Engineer: The target is an ABM domain-containing protein from Bacteroidales: MIVITRNMKVAKDFTNRVIEDLSHPSAVSKAEGFIRRDVLINRDAEDFDIIKMIIYWENKESLTKWHGSKEHQQGHIERHKQQKESGKEPINRKALNLTIEEYEVVYSLLAE

The starting nanobody, numbered sequentially, is: QVQLVESGGGMVQPGGSLRLSCAASGFPIFIYFMSWVRRAPGKGPEWVSVIEDFFGLTSYADSVEGRFTISRDNAKNTLYLQMNSLKPEDTALYYCARQQSFDDDSPQYWGQGTQVTVSS

Predicted complex (target, then binder):
Amino acid sequence: MIVITRNMKVAKDFTNRVIEDLSHPSAVSKAEGFIRRDVLINRDAEDFDIIKMIIYWENKESLTKWHGSKEHQQGHIERHKQQKESGKEPINRKALNLTIEEYEVVYSLLAE
Amino acid sequence: QVQLVESGGGMVQPGGSLRLSCAASGFPIFIYFMSWVRRAPGKGPEWVSVIEDFFGLTSYADSVEGRFTISRDNAKNTLYLQMNSLKPEDTALYYCARQQSFDDDSPQYWGQGTQVTVSS
Repeated sequence: MIVITRNMKVAKDFTNRVIEDLSHPSAVSKAEGFIRRDVLINRDAEDFDIIKMIIYWENKESLTKWHGSKEHQQGHIERHKQQKESGKEPINRKALNLTIEEYEVVYSLLAE
Repeated sequence: QVQLVESGGGMVQPGGSLRLSCAASGFPIFIYFMSWVRRAPGKGPEWVSVIEDFFGLTSYADSVEGRFTISRDNAKNTLYLQMNSLKPEDTALYYCARQQSFDDDSPQYWGQGTQVTVSS
């Protein structure tokens, strides 16, 4: 089981825009080996919020298969088209402070 | 198991074009920032371009903007650099790299490079 994290540090007036962009249905929910995707927020700081998108996959092979798929590519094309038609400005890379990390899950304790 | 292999370098006259390729294995390139870095003779590494596709982020060094285009093909898991209007100053060994952030100064994974030579 592997986990991909997208970690962001955003000014509070951009937080809702970022959450909206991350909080949408996706064909990934039907992909083989997809487990779960969470969007997390920490609001403790006065000037910024921390946002994490955490994606769980059974294995790297399933994750690779999804990213190379026509379904993934078509979903990406459709989102880009909708953003362009909305007239909204693209999210500035400096506003995201995005970092990406990969983890292997070495232990899980589940509720009974 | 992560491997990056650059190709498409060569000799070209000023004003010419080349397309570099970077074949990736062991990970999907869509996940990470992917970049091109070059080393000219007697100089340190110069960052050329970066792409991140989940948010649609791209950037170029001032010296190449308008002439170079970074792109990728997810089905082939391959990164590209289209280089147009080449100048002698573009002569360098070109590497692709996997980065965890936009400003990653020390990428953990990069290839062996492909030589680009621009001369008369």

Analyst: All structures and outcomes here are computed predictions, not laboratory measurements.

Engineer: Binder E52, in CDR2, rests against target L98. How would binding shift with E52->R?

Analyst: It would likely weaken sharply. No reliable bound arrangement emerges. The longer, positive side chain may be unwelcome near target R6 and R93.

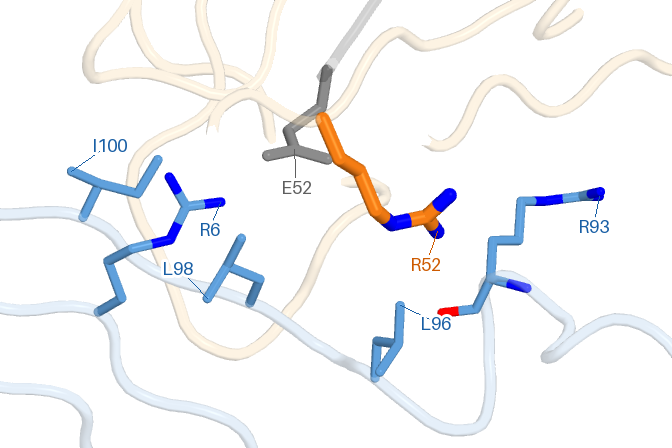
E52->R, with the old side chain gray, the new one orange, and target residues including R6, R93 and L98 blue. Dashes in these pictures mark polar contacts in a single prediction; some don't hold up in repeat predictions, and the text doesn't count them.

Engineer: Binder G26, in CDR1, only grazes target K60. Can you tell me whether G26->Q damages the interface?

Analyst: Yes, binding likely suffers. The binder's placement becomes uncertain, and so faint a contact doesn't explain why.

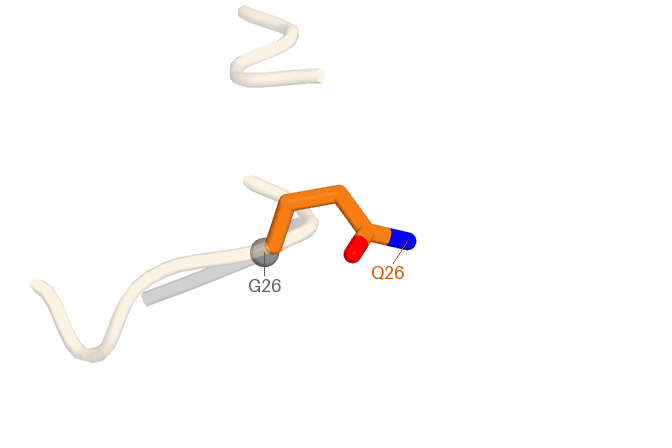
G26->Q, with no target residue close enough to draw.

Engineer: Explain briefly how G26->W, at that same spot by target K60, changes binding.

Analyst: It erodes predicted binding, again leaving the placement unclear. Both a polar and an aromatic replacement lose ground, so the loop may need glycine's backbone freedom.

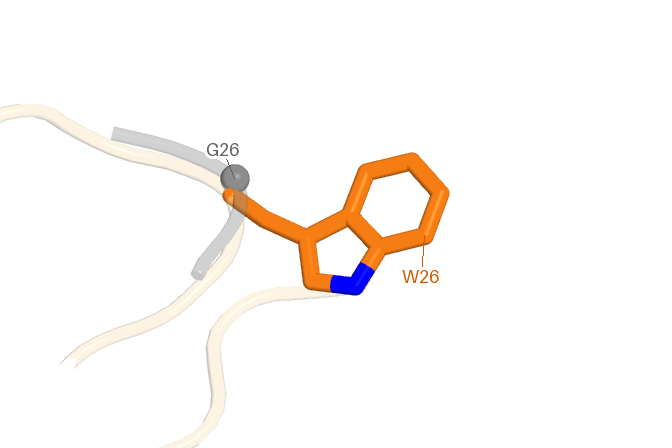
G26->W, with no target residue near enough to show.

Engineer: Binder I31, in CDR1, nestles against target I4, L63 and H67, and its backbone hydrogen-bonds to target R6. How would binding shift with I31->F?

Analyst: It would probably weaken greatly, and no convincing complex is predicted. The rigid ring may be too bulky for that space.

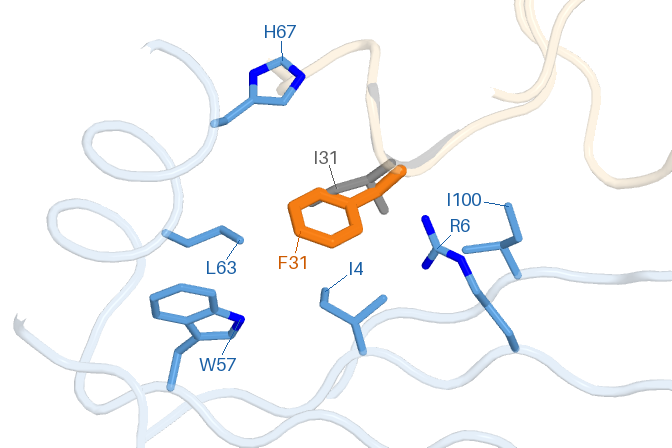
I31->F among target I4, R6, L63 and H67.

Engineer: Binder F54, in CDR2, lies against target R6, L22 and M53. Does F54->S damage the interface?

Analyst: Yes, binding likely suffers badly. New contacts can't be assigned with confidence, but small, polar serine presumably leaves a largely hydrophobic patch uncovered.

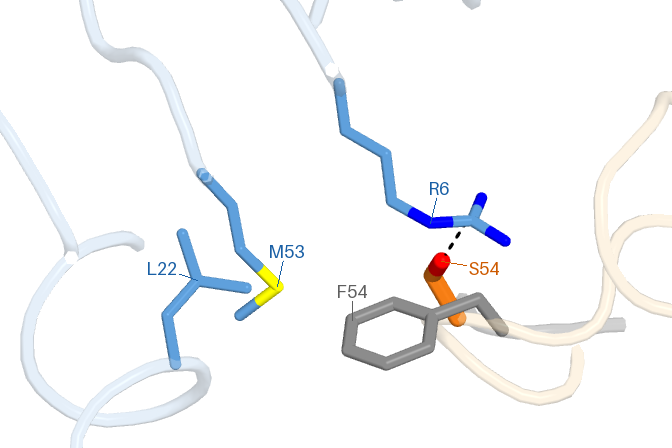
F54->S beside target R6, L22 and M53.

Engineer: Binder S59, in CDR2, just brushes target R93. How does S59->D change binding?

Analyst: It boosts predicted binding, so this variant becomes the template, the best design so far, on which the next step builds. D59 makes no consistent target contact, though general attraction to the positive R93 and K94 of the target could contribute.

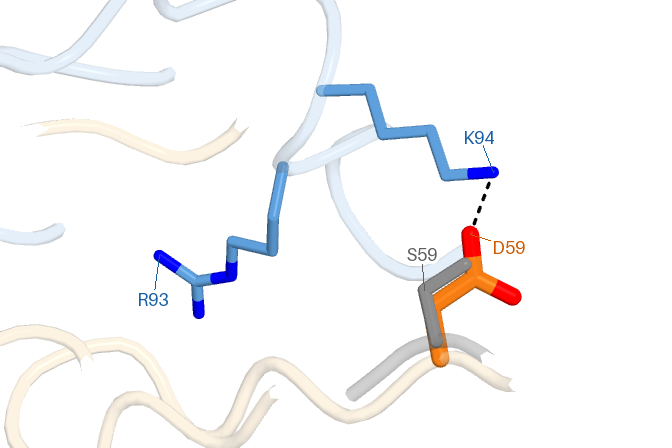
S59->D near target R93 and K94.

Engineer: Binder Y32, in CDR1, leans on target I100 and hydrogen-bonds to target E102. What would Y32->L do to binding?

Analyst: It would likely weaken it greatly. Leucine still touches target I100 but loses the hydrogen bond. Elsewhere, binder D53 and N74 gain hydrogen bonds, while binder P28 loses target H67 and binder F30 loses target H72 and H76. Tyrosine may help position the whole loop.

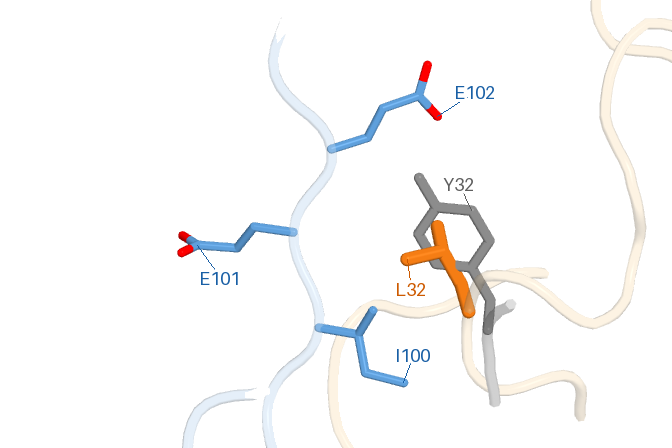
Y32->L beside target I100, E101 and E102.

Engineer: Binder P28, in CDR1, sits against the target's helical L63, T64 and H67. Does P28->D harm the interface?

Analyst: No, binding likely holds about level, and the template keeps proline. Aspartate touches and hydrogen-bonds to target H67, perhaps offsetting the lost packing.

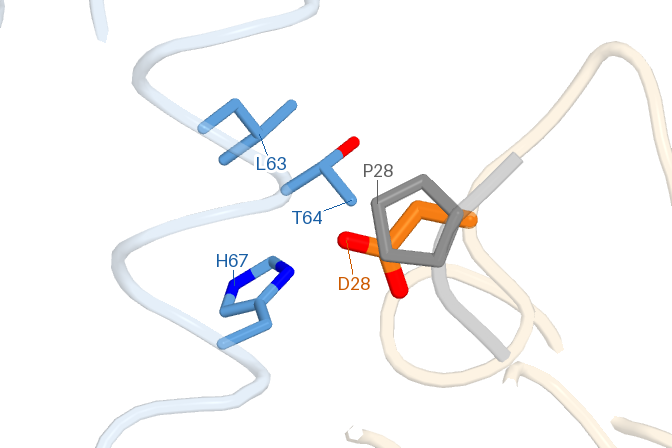
P28->D beside target L63, T64 and H67.

Engineer: Back at binder I31, against target I4, L63 and H67, how does I31->K change binding?

Analyst: It severely erodes predicted binding, with no dependable docking. Burying a charge among those residues is probably costly.

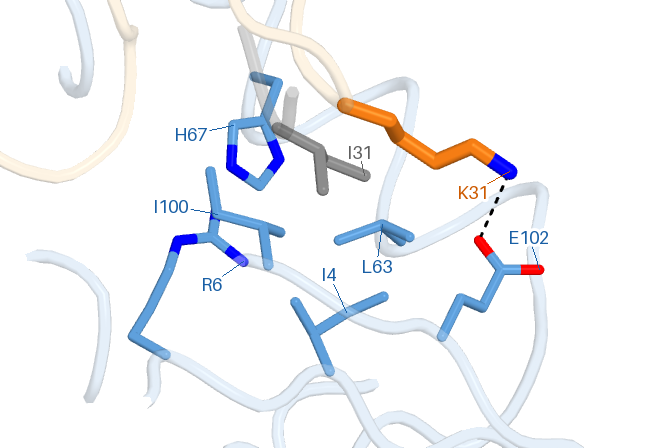
I31->K among target I4, R6, L63 and H67.

Engineer: How would binding shift if that same contact with target I4, L63 and H67 took on I31->M?

Analyst: It would likely fall steeply, again without a credible complex. Even hydrophobic methionine fares as poorly as phenylalanine and lysine, suggesting that isoleucine's compact, branched shape matters.

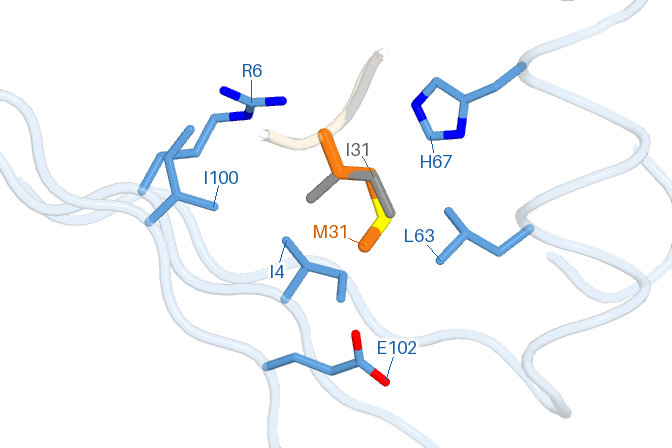
I31->M among target I4, R6, L63 and H67.

Engineer: Given binder Y32's contacts with target I100 and E102, does Y32->N damage the interface?

Analyst: Yes, binding likely suffers heavily, and the bound arrangement is unresolved. Leucine offers packing and asparagine hydrogen bonding, but the site seems to need both, with tyrosine's reach.

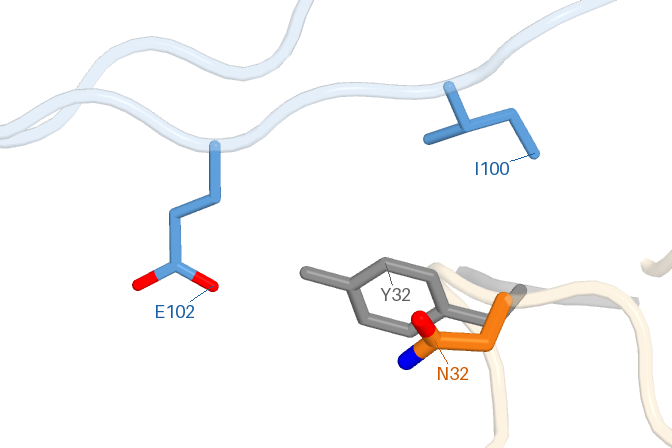
Y32->N beside target I100 and E102.

Engineer: Binder F33, in CDR1, contacts target L98 and I100. Explain briefly what F33->P does.

Analyst: It leaves predicted binding about as is, so the template keeps F33. Proline scarcely reaches target I100, but binder D59 now meets target R93 and binder F102 meets target L98, which may compensate.

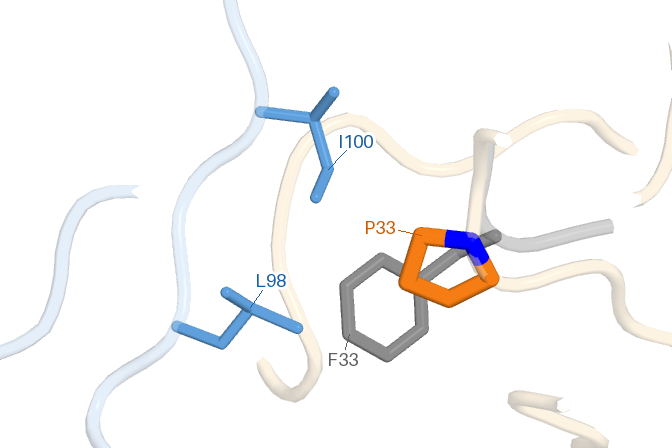
F33->P beside target L98 and I100.

Engineer: In the template, binder F102, in CDR3, rests on target K94. How would binding shift with F102->R?

Analyst: It would probably strengthen, and R102 joins D59 in the template. Arginine still lies against target K94, bringing like charges together, so the contacts don't explain the gain.

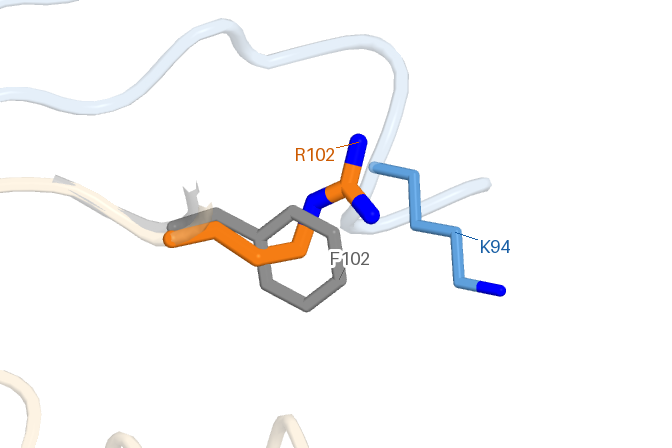
F102->R beside target K94.

Engineer: Binder Q100, in CDR3, pairs backbone to backbone with the target's strand residue I100 and adds a side-chain hydrogen bond to that backbone. Does Q100->Y hurt the interface?

Analyst: Yes, binding likely suffers greatly. Tyrosine keeps the backbone pairing and touches target E101, but the extra bond disappears, as do contacts from binder F54 and D59 to target R79 and K94, respectively. Glutamine's amide probably helps secure this strand.

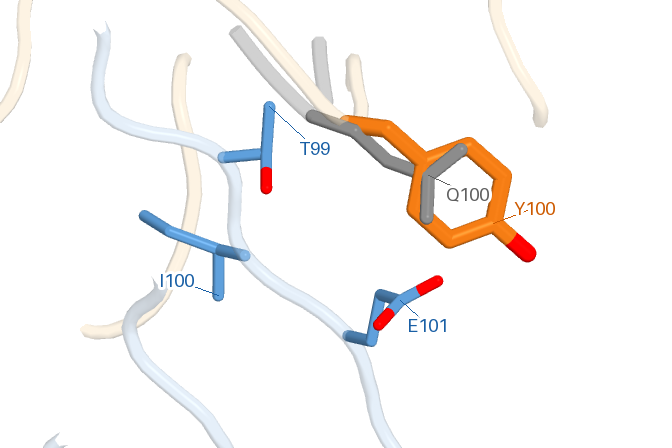
Q100->Y beside target T99, I100 and E101.

Engineer: Binder L57, in CDR2, lies along target R93 and K94. How does L57->D change binding?

Analyst: It boosts predicted binding, and the mutation enters the template. D57 touches only target R93, while binder I31 loses its packing with target L63 and binder D59 its packing with target K94. A negative charge beside this basic patch plausibly outweighs those losses.

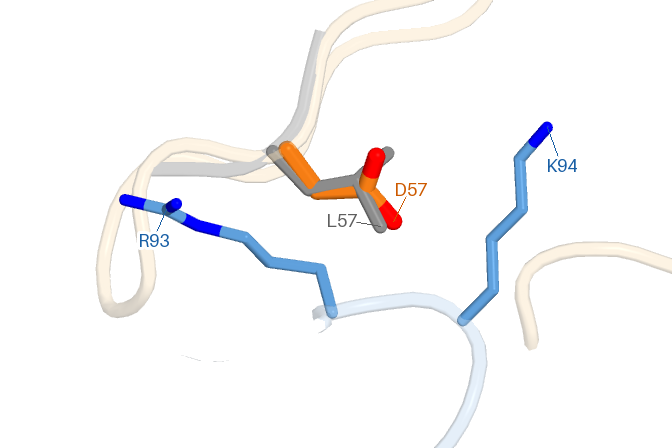
L57->D beside target R93 and K94.

Engineer: Binder R102 sits against the like-charged target K94. How would binding shift with R102->Y?

Analyst: It would likely weaken, so R102 stays. Tyrosine touches target R93 and K94, and binder D59 gains a salt bridge to R93, but binder F55 loses its backbone hydrogen bond to that arginine. That loss may matter, though why arginine beats both aromatics remains unclear.

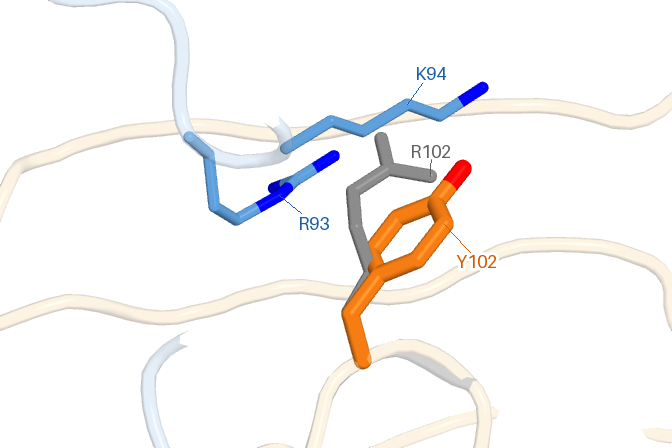
R102->Y beside target R93 and K94.

Engineer: Which design comes out best overall?

Analyst: The one carrying S59->D, F102->R and L57->D: QVQLVESGGGMVQPGGSLRLSCAASGFPIFIYFMSWVRRAPGKGPEWVSVIEDFFGDTDYADSVEGRFTISRDNAKNTLYLQMNSLKPEDTALYYCARQQSRDDDSPQYWGQGTQVTVSS

Its predicted binding is far better than the starting design's, with moderate confidence in the interface. In this complex, binder D59 forms a salt bridge with target K94.

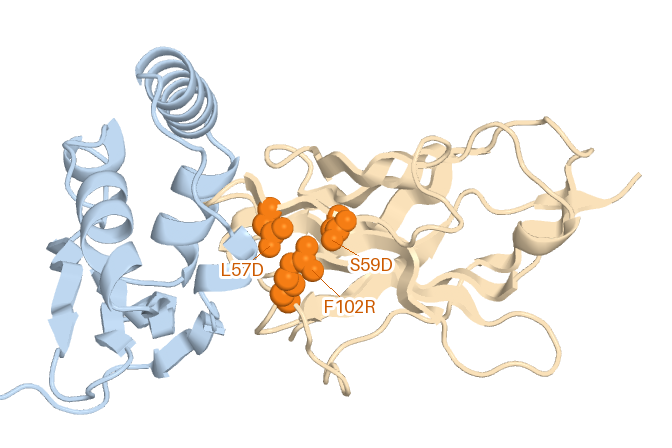
The final complex, with the target pale blue, the binder pale orange, and binder D57, D59 and R102 as orange spheres.

Engineer: What does this target want from a binder?

Analyst: The predictions favor closely fitted anchors on the binder: branched I31 against target I4 and H67, Y32 reaching target I100 and E102, aromatic F54 over target L22 and M53, and Q100 bonding to the target's I100 backbone. Binder F30 and F55 also contribute packing, though no step tests them.

They also favor acidic residues at binder positions 57 and 59, facing target R93 and K94, and arginine over phenylalanine or tyrosine at binder 102. Binder positions 28 and 33 each tolerate the one replacement tried. They argue against replacing binder G26, reversing the charge of binder E52, or reshaping the anchors, even with a change as mild as isoleucine to methionine.